# Antibody variants against the phage PhiH1 repressor

The target is the phage PhiH1 repressor protein from Natrialbaceae, or possibly one domain of it.

Target sequence: MRTHASWMSKNDDRILEYLAHHGPQRALELRSALADRSAALDFRPMYLQKRLEILADAGLVSYDGLKYDVSSRGRAYLAGEFDASTLSRRRSS

Starting antibody Fv, numbered sequentially along each chain: VH: QVQLQQSGPRLVRPSQTLSLTCAISGDSISNKYRYWSWIRQSPSRGLEWLGRTDLGFDDDNDYAVSVKSRITVNPDTSRNQFTLQLNSVTPEDTALYYCARTDDQNGNSGFDYWGQGTLVTVSS VL: QSALTQPASVSGSPGQSITISCTGTSSDVGLYDFVSWYQQHPDKAPKVLLYDVTKRSSGVSSRFSGSKSGNTASLTISGLQAEDQADYHCSSYAFLGLPVFGGGTKLTVL

Every structure and binding effect described here is computed rather than measured.

## 1. What do heavy-chain D58T and light-chain L31I do?

Result: Predicted affinity is lower than for the starting design, which remains the parent sequence. In the parent, heavy-chain Asp58 hydrogen-bonds to target Ser9 and Tyr47, while light-chain Leu31 rests against target Tyr63. The mutant cannot be placed reliably on the target, so its contacts are unknown. Losing the carboxylate or moving the branch point of the hydrophobic side chain could each be responsible.

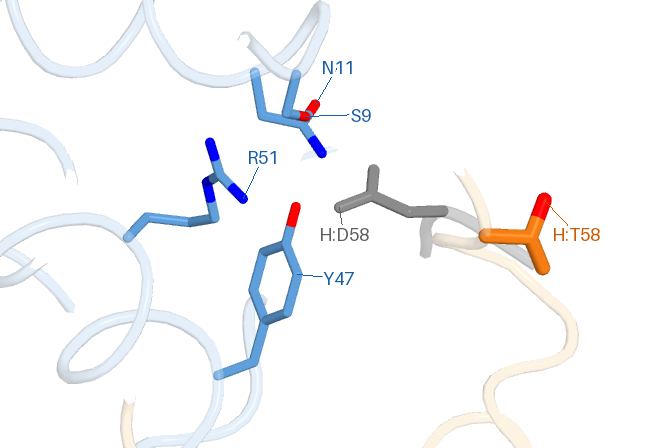
Heavy-chain D58T is laid onto the parent's pose near target Ser9 and Tyr47, with the old side chain gray, the new one orange and target residues blue. Each close-up shows one of several predicted models, with close polar atoms joined by dashes; the description keeps to bonds found in a majority of the models.

## 2. How do heavy-chain Y33V and light-chain F34D fare?

Result: The calculation strongly disfavors this mutant and gives it no dependable pose. Heavy-chain Tyr33 in the parent hydrogen-bonds to target Asp42 and lies against Arg44, and light-chain Phe34 covers target Met46 and Gln49. Valine's side chain cannot form a hydrogen bond, and aspartate is a poor partner for methionine, so either replacement may hurt.

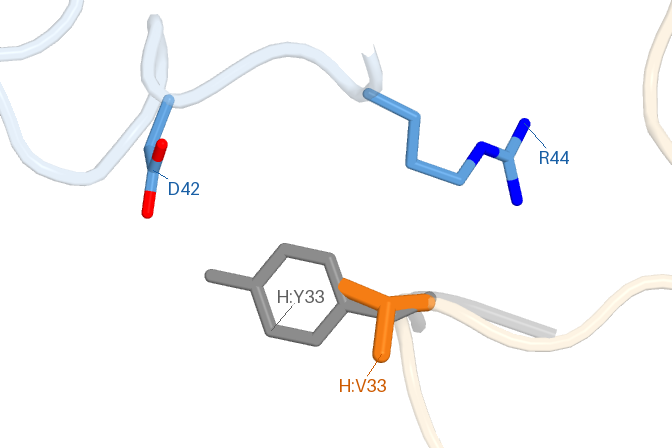
Heavy-chain Y33V is laid onto the parent's pose beside target Asp42 and Arg44.

## 3. What happens with heavy-chain F57D and D104E?

Result: The mutant scores about level with the parent sequence, which stays. Heavy-chain Phe57 touches target Asp42, Phe43, Arg44 and Tyr47. Aspartate keeps only Tyr47 of these, adding a backbone hydrogen bond to target Lys10. Heavy-chain Glu104 gives up aspartate's salt bridge to target Arg44 but reaches Pro45. The replacements could be individually neutral, or they could cancel.

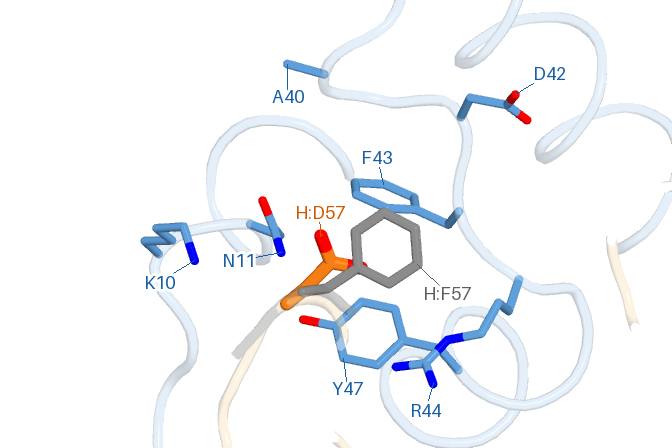
Heavy-chain F57D is shown with target Lys10, Phe43, Arg44 and Tyr47.

## 4. Do heavy-chain K32N and light-chain L96Q change the prediction?

Result: Predicted affinity is essentially unchanged, and neither replacement is kept. Heavy-chain residue 32 bonds to target Arg44 through its backbone, which asparagine preserves. Light-chain Gln96 still touches target Ile54, but exchanges leucine's contacts with target Glu53 and Arg90 for hydrogen bonds to Asp57 and Arg89, possibly an even trade.

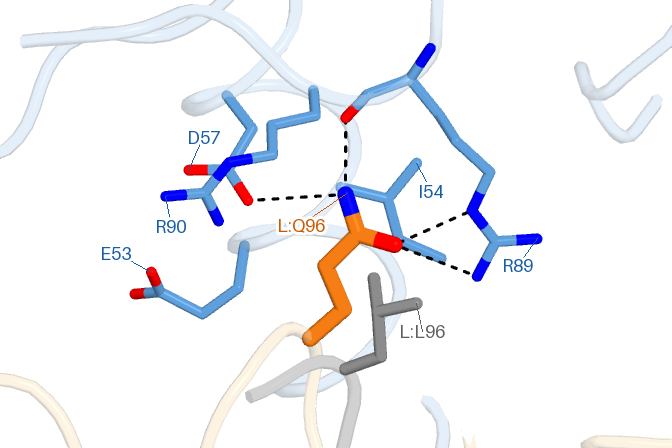
Light-chain L96Q appears among target Glu53, Ile54, Asp57, Arg89 and Arg90.

## 5. What follows from heavy-chain D54E and G107L?

Result: The calculation has no real preference, so the parent sequence stands. Heavy-chain Glu54 retains aspartate's salt bridge to target Arg44 and also leans against it, suggesting that either acid fits. Heavy-chain Gly107 only grazes target Pro45, and the bulkier leucine finds no lasting contact.

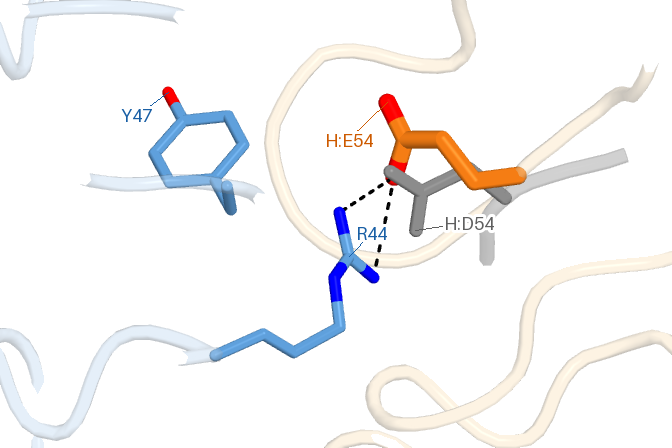
Heavy-chain D54E is drawn with target Arg44 and Tyr47.

## 6. Where do heavy-chain F57I and light-chain G97H rank?

Result: This mutant is predicted to bind about as well as the parent sequence and is set aside. Heavy-chain Ile57 maintains hydrophobic contact with target Phe43 and Tyr47 but misses Asp42 and Arg44. Light-chain His97 reaches target Met46 and Gln49, where glycine merely brushed Glu53. However, light-chain Phe34 loses target Met46 and light-chain Tyr32 loses target Gln49, so histidine may just take over its neighbors' contacts.

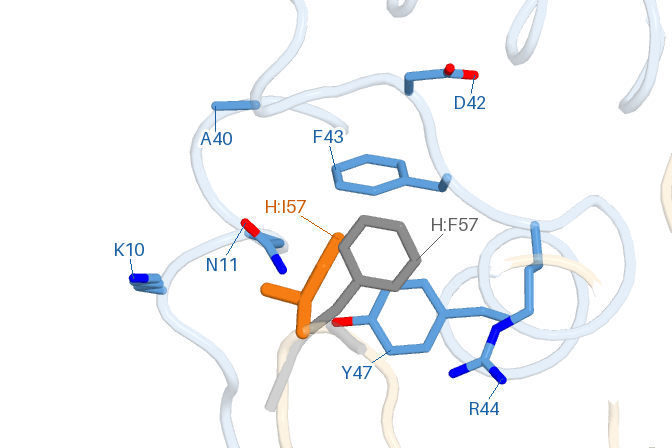
Heavy-chain F57I is shown beside target Asp42, Phe43, Arg44 and Tyr47.

## 7. What does heavy-chain D104E do alone?

Result: Predicted affinity is far higher, and this mutant becomes the parent sequence. Like aspartate, heavy-chain Glu104 lies against target Arg44 and Met46 and hydrogen-bonds to the Met46 backbone. It loses the Arg44 salt bridge but adds contact with target Pro45, while heavy-chain Tyr35 gains a hydrogen bond to the backbone of target Tyr47. The extra methylene probably lets the acid fit this stretch more closely.

Mutant 3 differs from this one only by heavy-chain F57D, so that replacement evidently cancels a large gain.

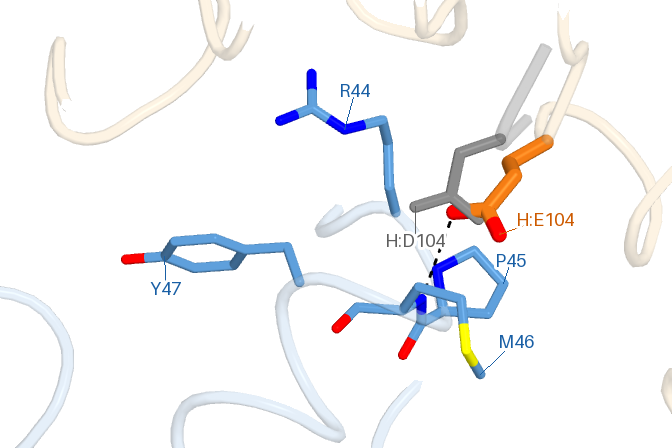
Heavy-chain D104E appears alongside target Arg44, Pro45, Met46 and Tyr47.

## 8. How does the parent respond to heavy-chain F57D and G107M?

Result: The mutant scores far below the parent sequence, and its pose is uncertain. Aspartate removes the heavy-chain ring that sits against target Phe43, Arg44 and Tyr47, and a charge may be costly to bury beside those aromatics. That agrees with the comparison of mutants 3 and 7, although heavy-chain Met107, replacing a glycine near target Pro45, could contribute too.

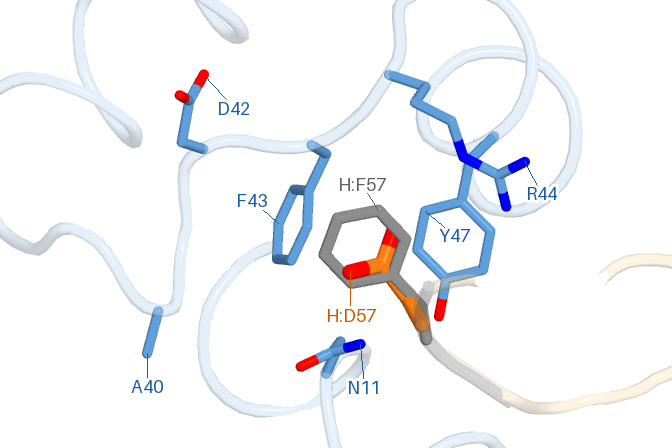
Heavy-chain F57D is pictured with target Phe43, Arg44 and Tyr47.

## 9. What is the effect of light-chain L31R and F95Y?

Result: The pair is favored by the calculation and joins the parent sequence. Light-chain Arg31 keeps leucine's contact with target Tyr63, adding a salt bridge to Glu53 and a hydrogen bond to Tyr68. Light-chain Phe95 rests on target Glu53 and Arg91, whereas tyrosine, with its added hydroxyl, both touches and hydrogen-bonds to target Asp57 and Arg91. Each replacement brings polar groups to a charged surface, and the credit cannot be divided.

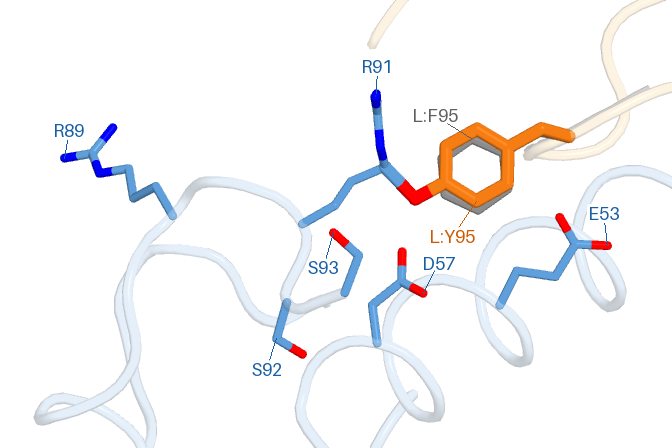
Light-chain F95Y is shown with target Glu53, Asp57 and Arg91.

## 10. What comes of heavy-chain K32E and light-chain Y95R?

Result: The mutant is predicted to bind worse than the parent sequence. Heavy-chain Glu32 keeps its backbone bond to target Arg44 but lacks lysine's hydrogen bond to the backbone of target Ala39. Light-chain Arg95 forms a salt bridge with target Asp57, at the expense of tyrosine's packing and its bond to target Arg91. The new charge pair apparently does not cover the combined losses.

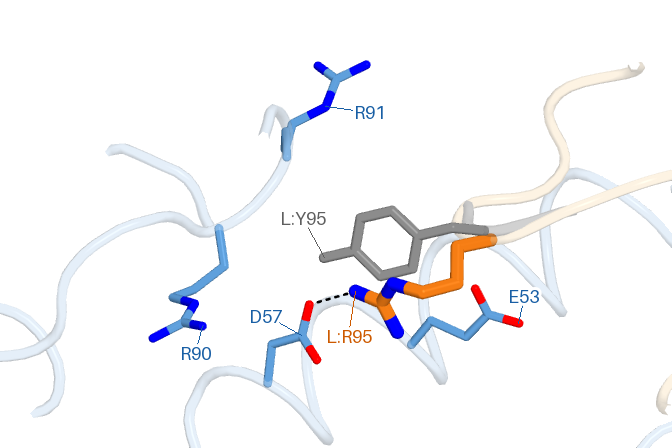
Light-chain Y95R is drawn near target Asp57 and Arg91.

## 11. How do heavy-chain Y35L and light-chain R31S compare with the parent?

Result: Predicted affinity is lower. Heavy-chain Leu35 still touches target Arg44 but cannot make tyrosine's hydrogen bonds to that residue and the target Tyr47 backbone. Light-chain Ser31 seems too short to reach target Glu53, Tyr63 or Tyr68, all of which arginine contacts. Either loss could explain the drop.

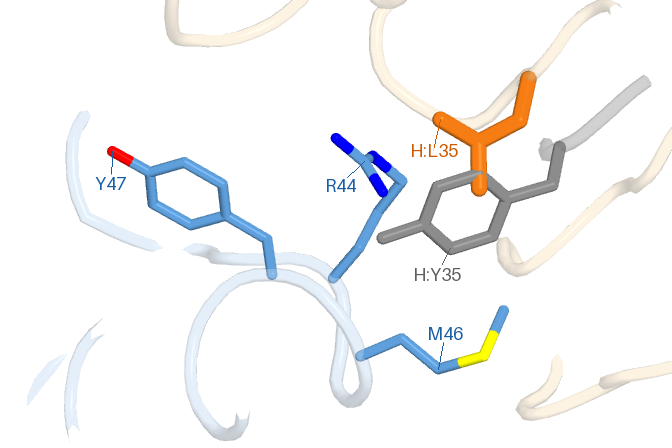
Heavy-chain Y35L appears with target Arg44, Met46 and Tyr47.

## 12. What about light-chain Y95S and G97A?

Result: This pair is disfavored by the calculation. Light-chain Ser95 only skims target Glu53, giving up tyrosine's hold on Asp57 and Arg91. Light-chain Ala97 settles against target Met46, Gln49 and Lys50, where glycine makes little contact. The missing ring and hydroxyl are the likelier cause, though neither replacement is tested alone.

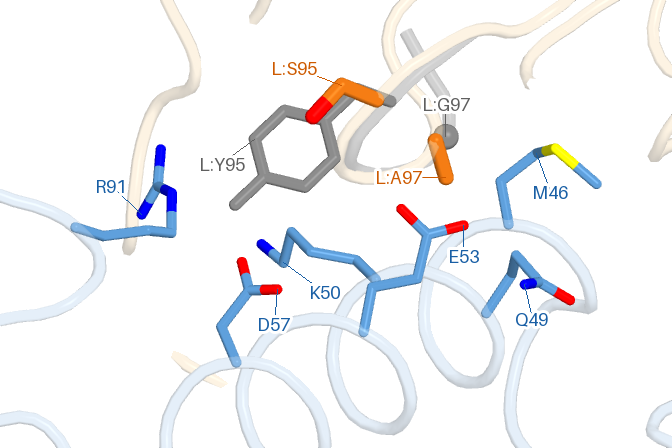
Light-chain Y95S and G97A are shown with target Met46, Gln49, Lys50, Glu53, Asp57 and Arg91.

## 13. What do light-chain R31Q and P99M change?

Result: The mutant scores above the parent sequence and takes its place. Light-chain Gln31 loses arginine's salt bridge to target Glu53 and bond to Tyr68, but stays against target Tyr63 and now hydrogen-bonds to it. Light-chain Met99 just reaches target Met46, where proline has no stable contact. Elsewhere, heavy-chain Ser109 meets target Met46, and light-chain Tyr32 and Phe34 gain packing against target Glu53 and Gln49, respectively. The benefit may come from this broader settling, through either replacement.

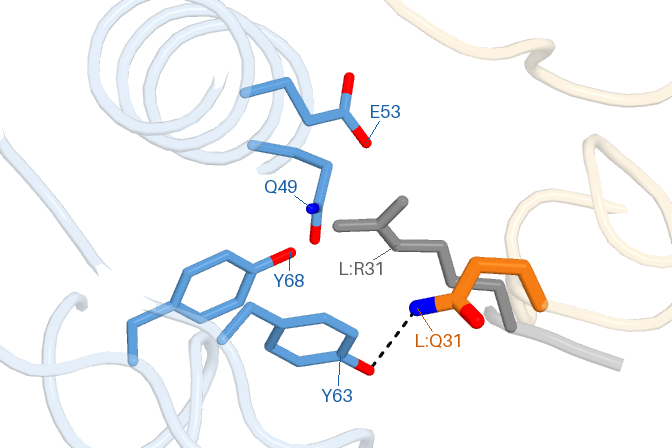
Light-chain R31Q is pictured beside target Glu53, Tyr63 and Tyr68.

## 14. How do heavy-chain E104M and light-chain G97Q perform?

Result: Predicted affinity is far lower than for the parent sequence. Heavy-chain Met104 covers target Arg44, Pro45 and Met46 as glutamate does, but loses the hydrogen bond to the Met46 backbone, which may leave a buried amide without a partner. Light-chain Gln97 makes no persistent target contact, and its added bulk could share the blame.

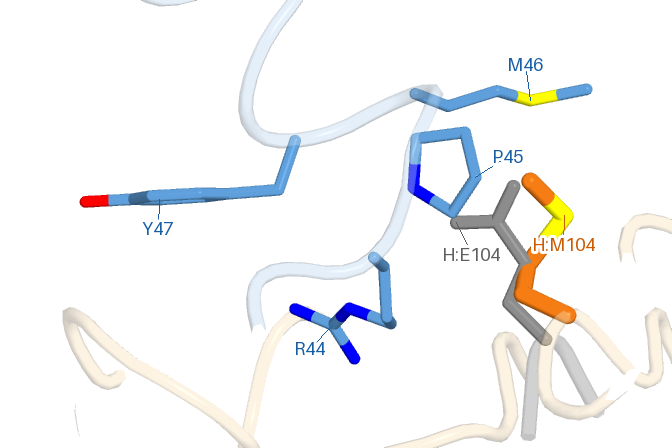
Heavy-chain E104M is drawn with target Arg44, Pro45 and Met46.

## 15. What happens with heavy-chain F57N and D59Y?

Result: The mutant roughly ties with the parent sequence, which is retained. Heavy-chain Asn57 loses the ring's contact with target Phe43 but stays against Tyr47 and hydrogen-bonds to Arg44. Heavy-chain Tyr59 forfeits aspartate's salt bridges to target Lys50 and Arg51 and finds no steady partner. New hydrogen bonds elsewhere, such as heavy-chain Asp58 to target Tyr47, may compensate, but the contacts do not fully explain the tie.

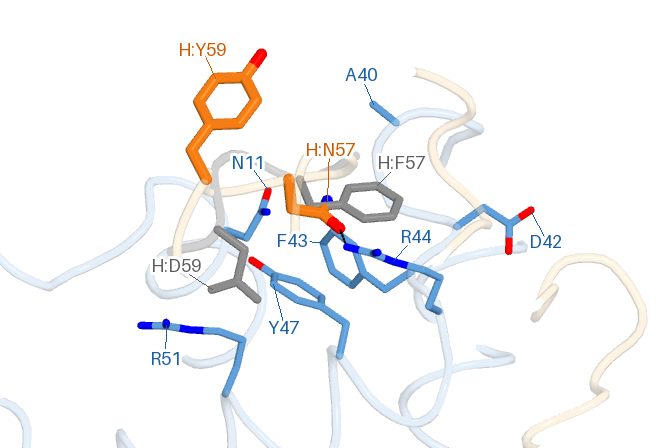
Heavy-chain F57N and D59Y appear with target Phe43, Arg44, Tyr47 and Arg51.

## What does this target want from a binder?

The best design is mutant 13, predicted to bind far better than the start. It carries heavy-chain D104E and light-chain L31Q, F95Y and P99M.

Final sequence: VH: QVQLQQSGPRLVRPSQTLSLTCAISGDSISNKYRYWSWIRQSPSRGLEWLGRTDLGFDDDNDYAVSVKSRITVNPDTSRNQFTLQLNSVTPEDTALYYCARTDEQNGNSGFDYWGQGTLVTVSS VL: QSALTQPASVSGSPGQSITISCTGTSSDVGQYDFVSWYQQHPDKAPKVLLYDVTKRSSGVSSRFSGSKSGNTASLTISGLQAEDQADYHCSSYAYLGLMVFGGGTKLTVL

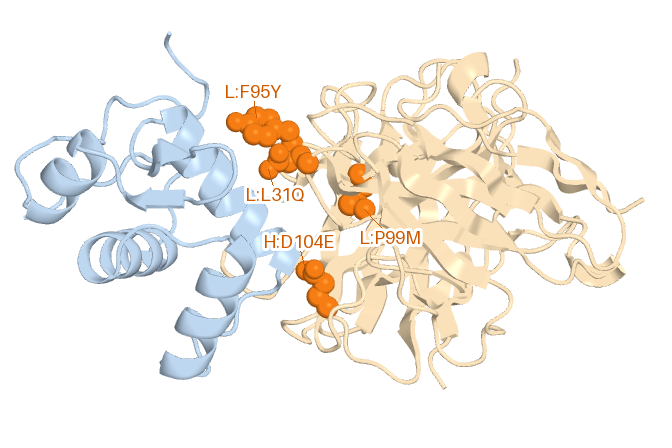
The final complex shows the target in pale blue and the binder in pale orange, with side chains that differ from the start as orange spheres.

The predictions favor a close fit around target Arg44 to Tyr47. The clearest preference is glutamate at heavy-chain 104, which both reaches target Pro45 and bonds to the Met46 backbone. Aromatic residues surround this region: heavy-chain Tyr33, Tyr35 and Phe57, and light-chain Phe34 and Tyr93. Heavy-chain 57 appears to tolerate uncharged isoleucine or asparagine, at least in the pairs tried. Nearby, heavy-chain Asp54, Asp59, Asp60 and Asp62 complement the target's basic Arg44, Lys50, Arg51 and Arg89.

Around target Glu53, Asp57 and Tyr63, the favored designs have tyrosine at light-chain 95 and a long polar side chain, glutamine or arginine, at light-chain 31.

The calculations argue against aspartate at heavy-chain 57 and, with less certainty because the replacements come in pairs, against methionine at heavy-chain 104 or removing the rings at heavy-chain 33 and 35 and light-chain 34 and 95. Salt bridges alone are a poor guide here: the predictions tend to favor side chains that pack and hydrogen-bond at once.